Q: The target is a DNA alkylation repair enzyme from the Terrabacteria group, possibly a single domain: MDTKILLKLLEDQADPAKVPAMEAYMKNKFSLLGVQKPILKKIEREFFKSFIKNPIDWTFVEECWQQPYREFQYIAMDYLDKKKKELRPEDFPKLKELA

The starting minibinder is: SSSSFKDILKEELEALLDKLPELVKKIKKAKKKKGGKKKKAKEREKIYQKLLSKAIKVLKKMIQQ

Computed backbone of the complex, before any changes:
């Protein structure tokens, strides 16, 4: 999964007018692109569709975690939630690192 | 208050993730025994899935803090 493609998808659906209120709700601790949850979930379904049967893409998760925009961390966690039955004990330190 | 709440969530997450490998070992051990141990392994697998789901939920909540 390519985070550069995901960024383009998110930017195309972002509402910059919503960003100040969204960031204030998060106590201005995080930057946001301005993609609200219903639209975010739609983008996720399309983006994951051809990859969901592949093994867990930890590179994608780690790249999402390095992004400045919080929507990336939400998407990475929704991805891991869908893949949680495939998590192995060897993967648990990676979950701890996301904390 | 927000740093205290985030610290509580982080402690809860770490406790959950530390329990999961031990439970996996118990599930694998129970599955290797033939006979009446399959029921116990299935019960523990349900507990494992509940704990894992909770750990993911706690992590999702932490990223909102």
């Amino acid at each position: 999964m390519d985070t550069k493609i995901l960024l383009k998808l998110l930017e195309d659906q972002a509402d910059p007018a919503k960003v100040p209120a969204m960031e204030a709700y998060m106590k201005n601790k995080f930057s946001l692109l301005g993609v609200q949850k219903p639209i975010l979930k739609k983008i996720e379904r399309e983006f994951f569709k051809s990859f969901i049967k592949n093994p867990i893409d930890w590179t994608f998760v780690e790249e999402c975690w390095q992004q400045p925009y919080r929507e990336f961390q939400y998407i990475a966690m929704d991805y891991l939630d869908k893949k949680k039955k495939e998590l192995r004990p060897e993967d648990f330190p990676k979950l701890k690192e996301l904390a | 208050s927000s740093s205290s709440f985030k610290d509580i969530l982080k402690e809860e997450l770490e406790a959950l993730l530390d329990k999961l490998p031990e439970l996996v070992k118990k599930i694998k051990k129970a599955k290797k025994k033939k006979g009446g141990k399959k029921k116990k392994a299935k019960e523990r697998e349900k507990i494992y899935q509940k704990l894992l789901s909770k750990a993911i939920k706690v992590l999702k909540k932490m990223i909102q803090q």

Where do they meet?

A: On a mostly helical surface of the target, where nonpolar Met77, Leu87, Phe92 and Leu95 lie among charged Asp78, Asp81, Lys84 and Arg88. The binder's first helix rests near target Phe92, and its second runs from target Leu87 toward Trp65. Every structure and binding outcome here is computed, not measured.

Q: One design changes binder Tyr48 to Phe and Ile56 to His. Tyr48 grazes target Leu87 and Phe92, while Ile56 packs against Met77, Leu80, Asp81 and Leu87. Is it predicted to retain less affinity than the start?

A: Yes, far less, with no reliable pose. A polar ring probably suits Ile56's largely greasy surroundings poorly, though the lost tyrosine hydroxyl could also matter.

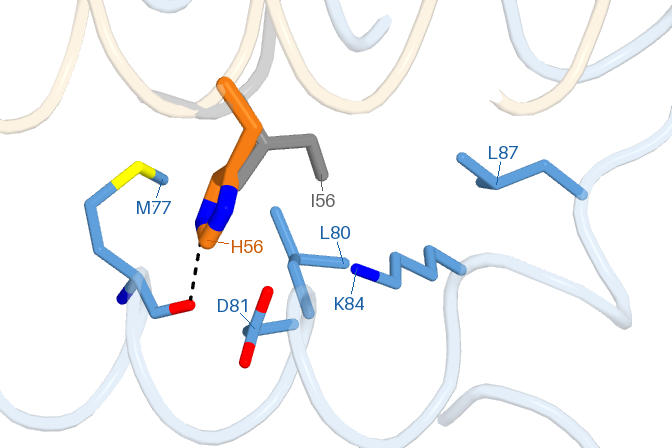
Ile56 to His by target Met77, Leu80, Asp81 and Leu87, with the old side chain gray, the new orange and target residues blue. Only one of the repeated predictions is pictured each time, with dashes for its possible hydrogen bonds; the description keeps to bonds found in a majority of the models.

Q: Binder Pro21 rests on target Phe92. Would Pro21 to Ala improve our predicted hit?

A: Yes, and it becomes the current lead. Alanine only brushes target Pro89 and Phe92, so the benefit may come from the helix, which regains a backbone hydrogen bond donor.

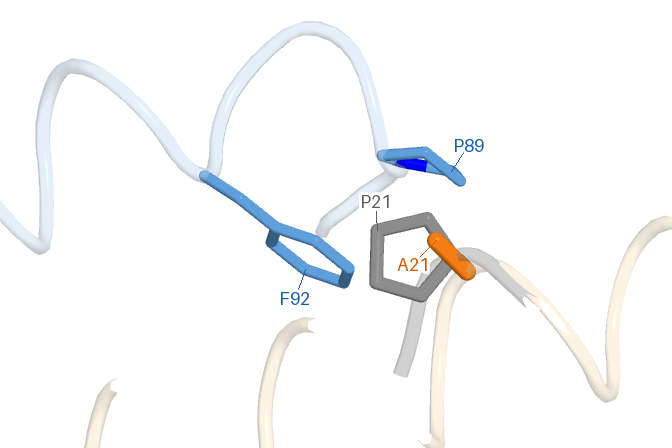
Pro21 to Ala beside target Pro89 and Phe92.

Q: Binder Ile63 touches target Trp65, Gln73, Tyr74 and Met77, and its backbone hydrogen bonds to Arg70. Does Ile63 to Val sacrifice predicted strength?

A: No, strength is about preserved, and the lead stands. Valine keeps those contacts, suggesting the extra carbon contributes little.

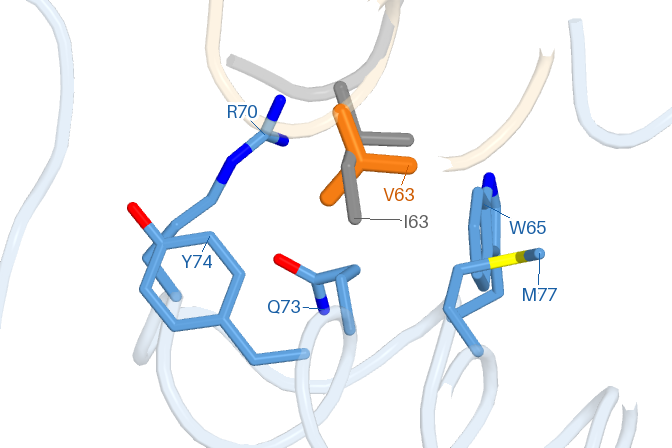
Ile63 to Val among target Trp65, Arg70, Gln73, Tyr74 and Met77.

Q: Binder Leu52 lies against target Lys84 and Leu87. With Leu52 to Glu, is the design expected to bind less well?

A: Yes, much less well. Glutamate makes only glancing contact with target Lys84, Lys85 and Leu87, and binder Tyr48 loses its hydrogen bond to Leu87's backbone. Despite the nearby lysines, this spot seems to need nonpolar packing.

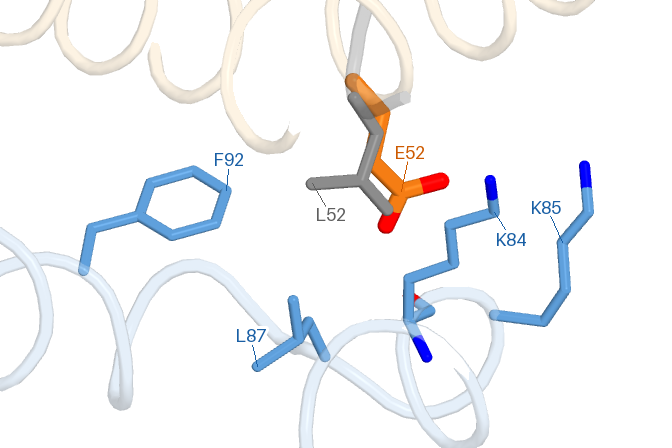
Leu52 to Glu near target Lys84, Lys85 and Leu87.

Q: Take binder Leu13 to Arg with Lys60 to Asp. Leu13 skims target Leu95 and Ala99; Lys60 packs on Met77 and forms salt bridges with Asp78 and Asp81. Does less predicted affinity remain?

A: Yes, far less, and the model cannot place the binder confidently. Aspartate would face two like charges and arginine a nonpolar patch, so either could be responsible.

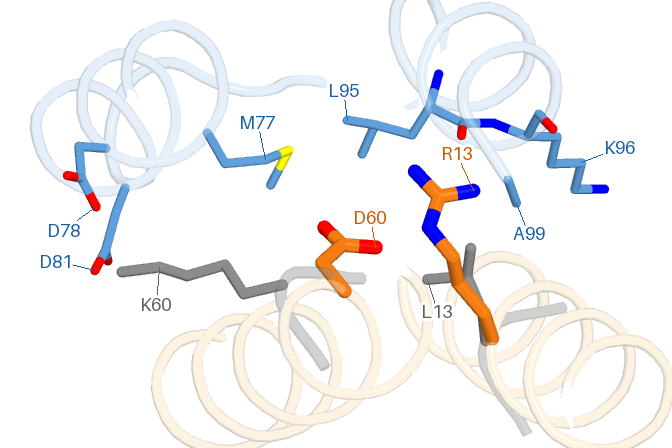
Lys60 to Asp and Leu13 to Arg, laid onto the earlier pose, with target Met77, Asp78, Asp81, Leu95 and Ala99.

Q: Binder Ala21 lightly touches target Pro89 and Phe92, and Ile56 now contacts Asp81 and Leu87. Would Ala21 to Val with Ile56 to Lys be a predicted improvement?

A: No, a large setback, leaving no trustworthy pose. Burying a charge beside target Leu87 is a plausible cause, but valine is also a poorer helix former than alanine.

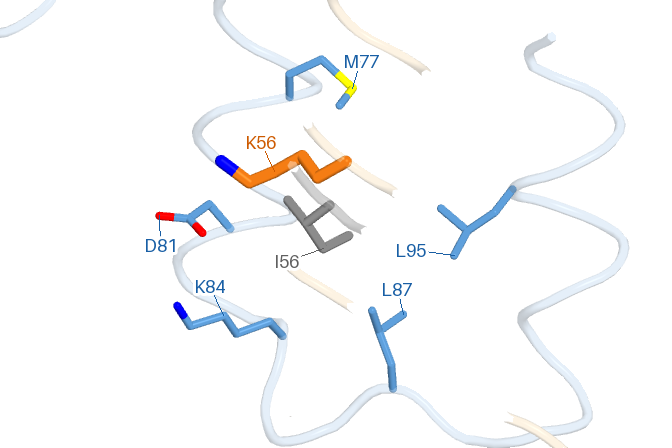
Ile56 to Lys near target Met77, Asp81 and Leu87.

Q: Does binder Leu13 to Met, at that light contact with target Leu95 and Ala99, cost predicted strength?

A: Yes. Methionine grazes the same pair, which explains little. Elsewhere, binder Asp18 loses a salt bridge to target Lys96, and binder Tyr48 and Gln65 lose hydrogen bonds, hinting at a shifted fit.

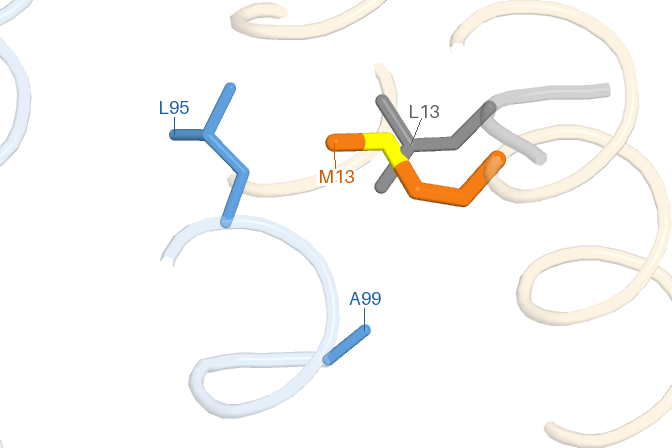
Leu13 to Met beside target Leu95 and Ala99.

Q: Binder Ser53 hydrogen bonds to target Lys84, and Lys60 pairs with Asp78 and Asp81. Does Ser53 to Gln with Lys60 to Val bind less well in the model?

A: Yes, far less well. Glutamine merely leans on target Lys84, and valine keeps only Met77. The lost salt bridges are the likelier cause, though the two mutations are not separated.

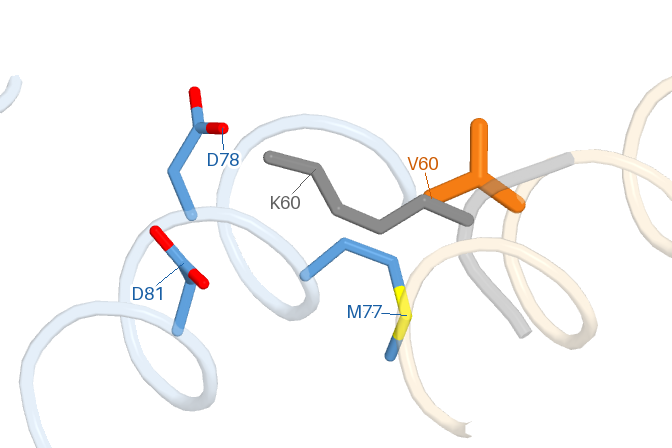
Lys60 to Val by target Met77, Asp78 and Asp81.

Q: Consider binder Leu52 to Val with Gln65 to Val. Leu52 contacts target Lys84 and Leu87, and the terminal Gln65 makes a backbone hydrogen bond to target Lys29. Is less affinity predicted?

A: No, more, and both mutations enter the current lead. Val52 keeps its partners, while Val65 just brushes target Lys29 and Phe30. Binder Tyr48, Ile56 and Leu59 gain packing on target Phe92, Met77 and Leu95, respectively. The helix may seat more closely, but neither mutation can take sole credit.

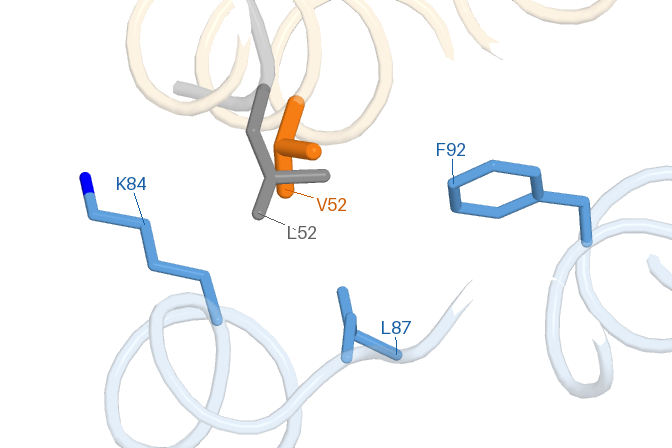
Leu52 to Val near target Lys84, Leu87 and Phe92.

Q: Binder Gln64 has slight contact with target Phe30 and Tyr74. Would swapping in Gln64 to Asn improve the prediction?

A: No, it is a setback. Asparagine hydrogen bonds to target Tyr74, but binder Ile63 loses its backbone bond to target Arg70. The shorter side chain may pull the helix end out of position.

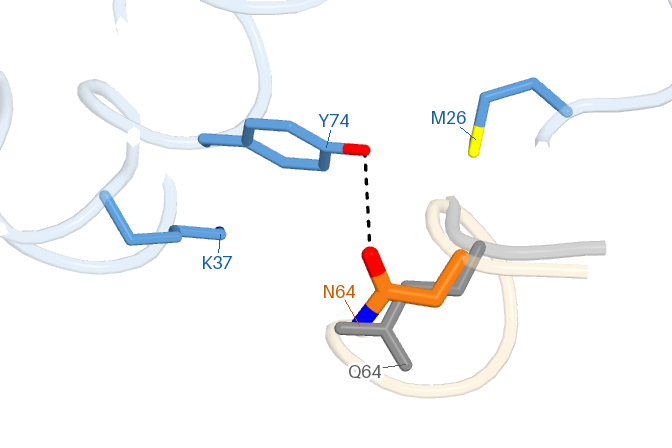
Gln64 to Asn near target Met26, Lys37 and Tyr74.

Q: Binder Leu20 sits on target Phe92. Does Leu20 to Asn sacrifice modelled strength?

A: Yes, it does. Asparagine still touches the ring and adds a hydrogen bond to target Pro89's backbone, but an amide is probably a poorer cover for an aromatic surface than leucine.

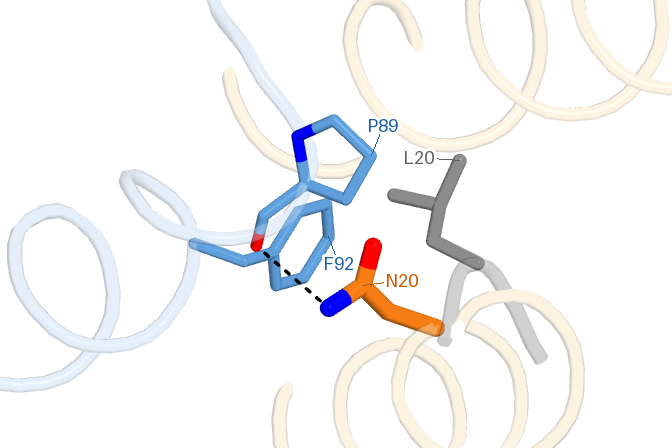
Leu20 to Asn beside target Pro89 and Phe92.

Q: Binder Leu17 spans target Phe92 and Lys96. Is Leu17 to Val predicted to bind less well than the current lead?

A: Yes, less well. Valine keeps target Lys96 but loses Phe92, apparently being too short to reach both.

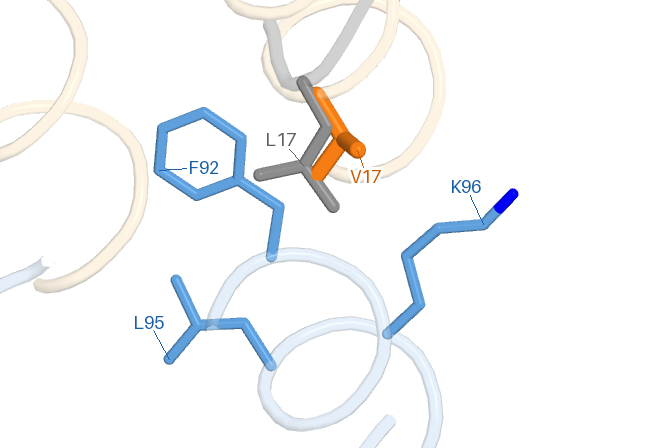
Leu17 to Val near target Phe92, Leu95 and Lys96.

Q: Binder Ile56 currently packs against target Met77, Asp81 and Leu87. Does Ile56 to Met retain less predicted affinity?

A: Yes. Methionine keeps target Leu87 and trades Met77 and Asp81 for Leu80, while binder Leu59 slips off target Leu95. Isoleucine's branched shape seems to matter as well as its nonpolar character.

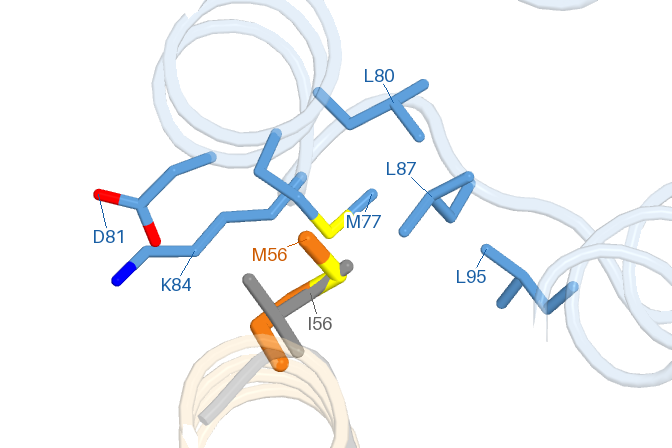
Ile56 to Met among target Met77, Leu80, Asp81, Leu87 and Leu95.

Q: Binder Val24 rests against target Pro89. Would Val24 to Asp give us a better predicted hit?

A: Yes, an improvement, and it becomes the current lead. Aspartate keeps that contact and forms a salt bridge with target Arg88, as binder Glu45 now does too. Binder Leu17 and Ala21 also gain packing. Pairing charges at this edge of the site likely helps anchor both helices.

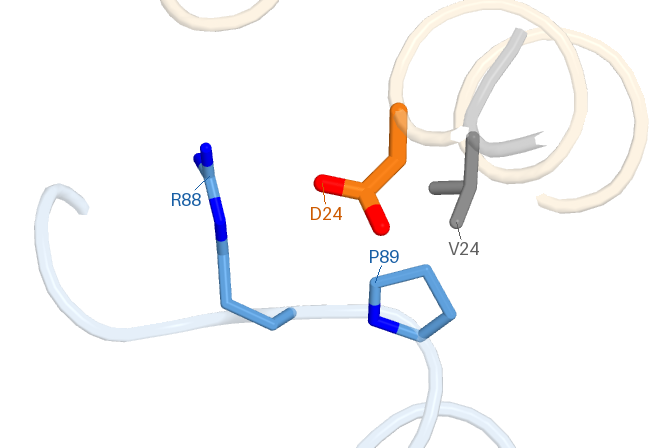
Val24 to Asp beside target Arg88 and Pro89.

Q: Binder Ser53 still hydrogen bonds to target Lys84. Does Ser53 to Asp give up predicted strength?

A: No, it stays about level, so the lead keeps serine. Aspartate forms a salt bridge with target Lys84 but sits close to target Asp81, and attraction and repulsion may cancel.

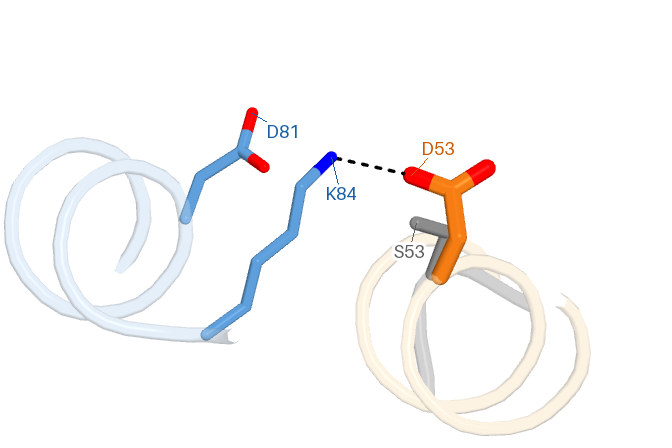
Ser53 to Asp by target Asp81 and Lys84.

Q: Binder Leu17 now packs against target Phe92, Leu95 and Lys96. With Leu17 to Lys, is binding expected to be weaker?

A: Yes, much weaker. Lysine finds no lasting contact, and binder Ala21 leaves target Pro89. A positive charge presumably suits neither the nonpolar patch nor the neighbouring target Lys96.

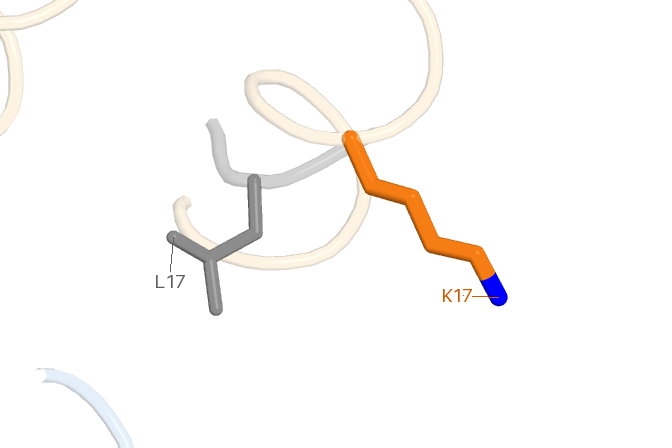
Leu17 to Lys, with the old binder laid onto the new pose and no target residue close enough to draw.

Q: Binder Ser2, in the opening loop, has no stable contact with the target. Does Ser2 to Asp leave less predicted affinity?

A: No, about the same, and the lead is unchanged. Aspartate pairs with target Lys29, but a salt bridge from a presumably flexible tail may be worth little.

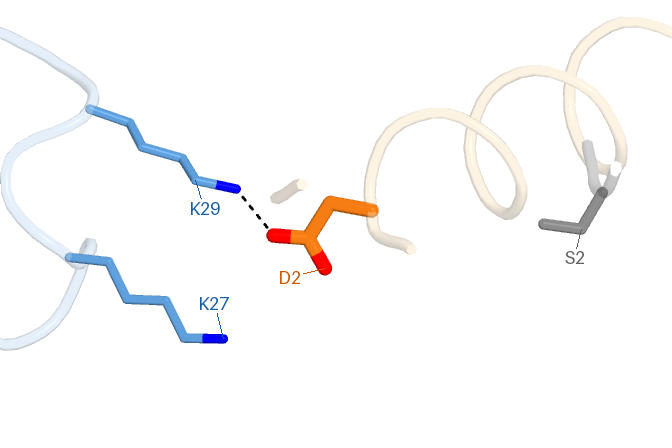
Ser2 to Asp near target Lys27 and Lys29, with the old binder laid onto the new pose.

Q: Which design comes out best overall?

A: The one carrying Pro21 to Ala, Val24 to Asp, Leu52 to Val and Gln65 to Val. It is predicted to bind far better than the start, with a confidently modelled interface.

Its sequence is: SSSSFKDILKEELEALLDKLAELDKKIKKAKKKKGGKKKKAKEREKIYQKLVSKAIKVLKKMIQV

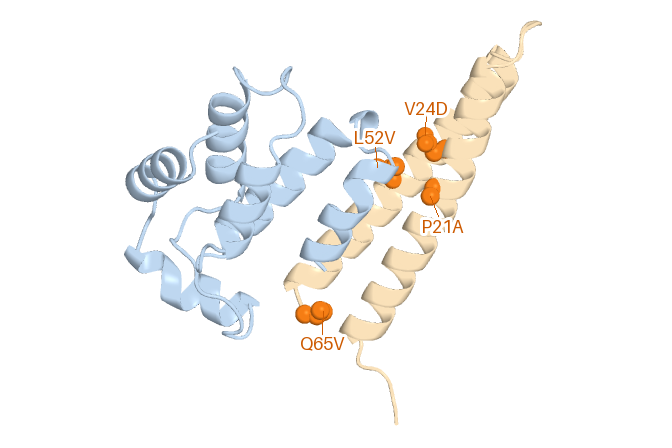
The final complex, with the target pale blue, the binder pale orange and side chains that differ from the start as orange spheres.

Q: What does this target want from a binder?

A: The predictions favor a well-fitted nonpolar core. Binder Leu17 and Leu20 cover target Phe92, Val52 and Ile56 meet target Leu87, and Leu59 lies against target Met77, Leu95, Leu98 and Ala99. At binder position 63, isoleucine or valine serves beside target Trp65, and alanine is preferred to proline at 21.

Around that core they favor matched charges: binder Asp24 and Glu45 at target Arg88, and probably binder Lys60 at target Asp78 and Asp81, although Lys60 never changes alone.

They disfavor charged or polar replacements at binder positions 17, 20 and 52, and probably 56. Even nonpolar swaps cost predicted affinity when they shorten Leu17 or put methionine at 13 or 56. An added hydrogen bond or salt bridge is not enough when it displaces other contacts, sits beside a like charge or comes from a loose tail.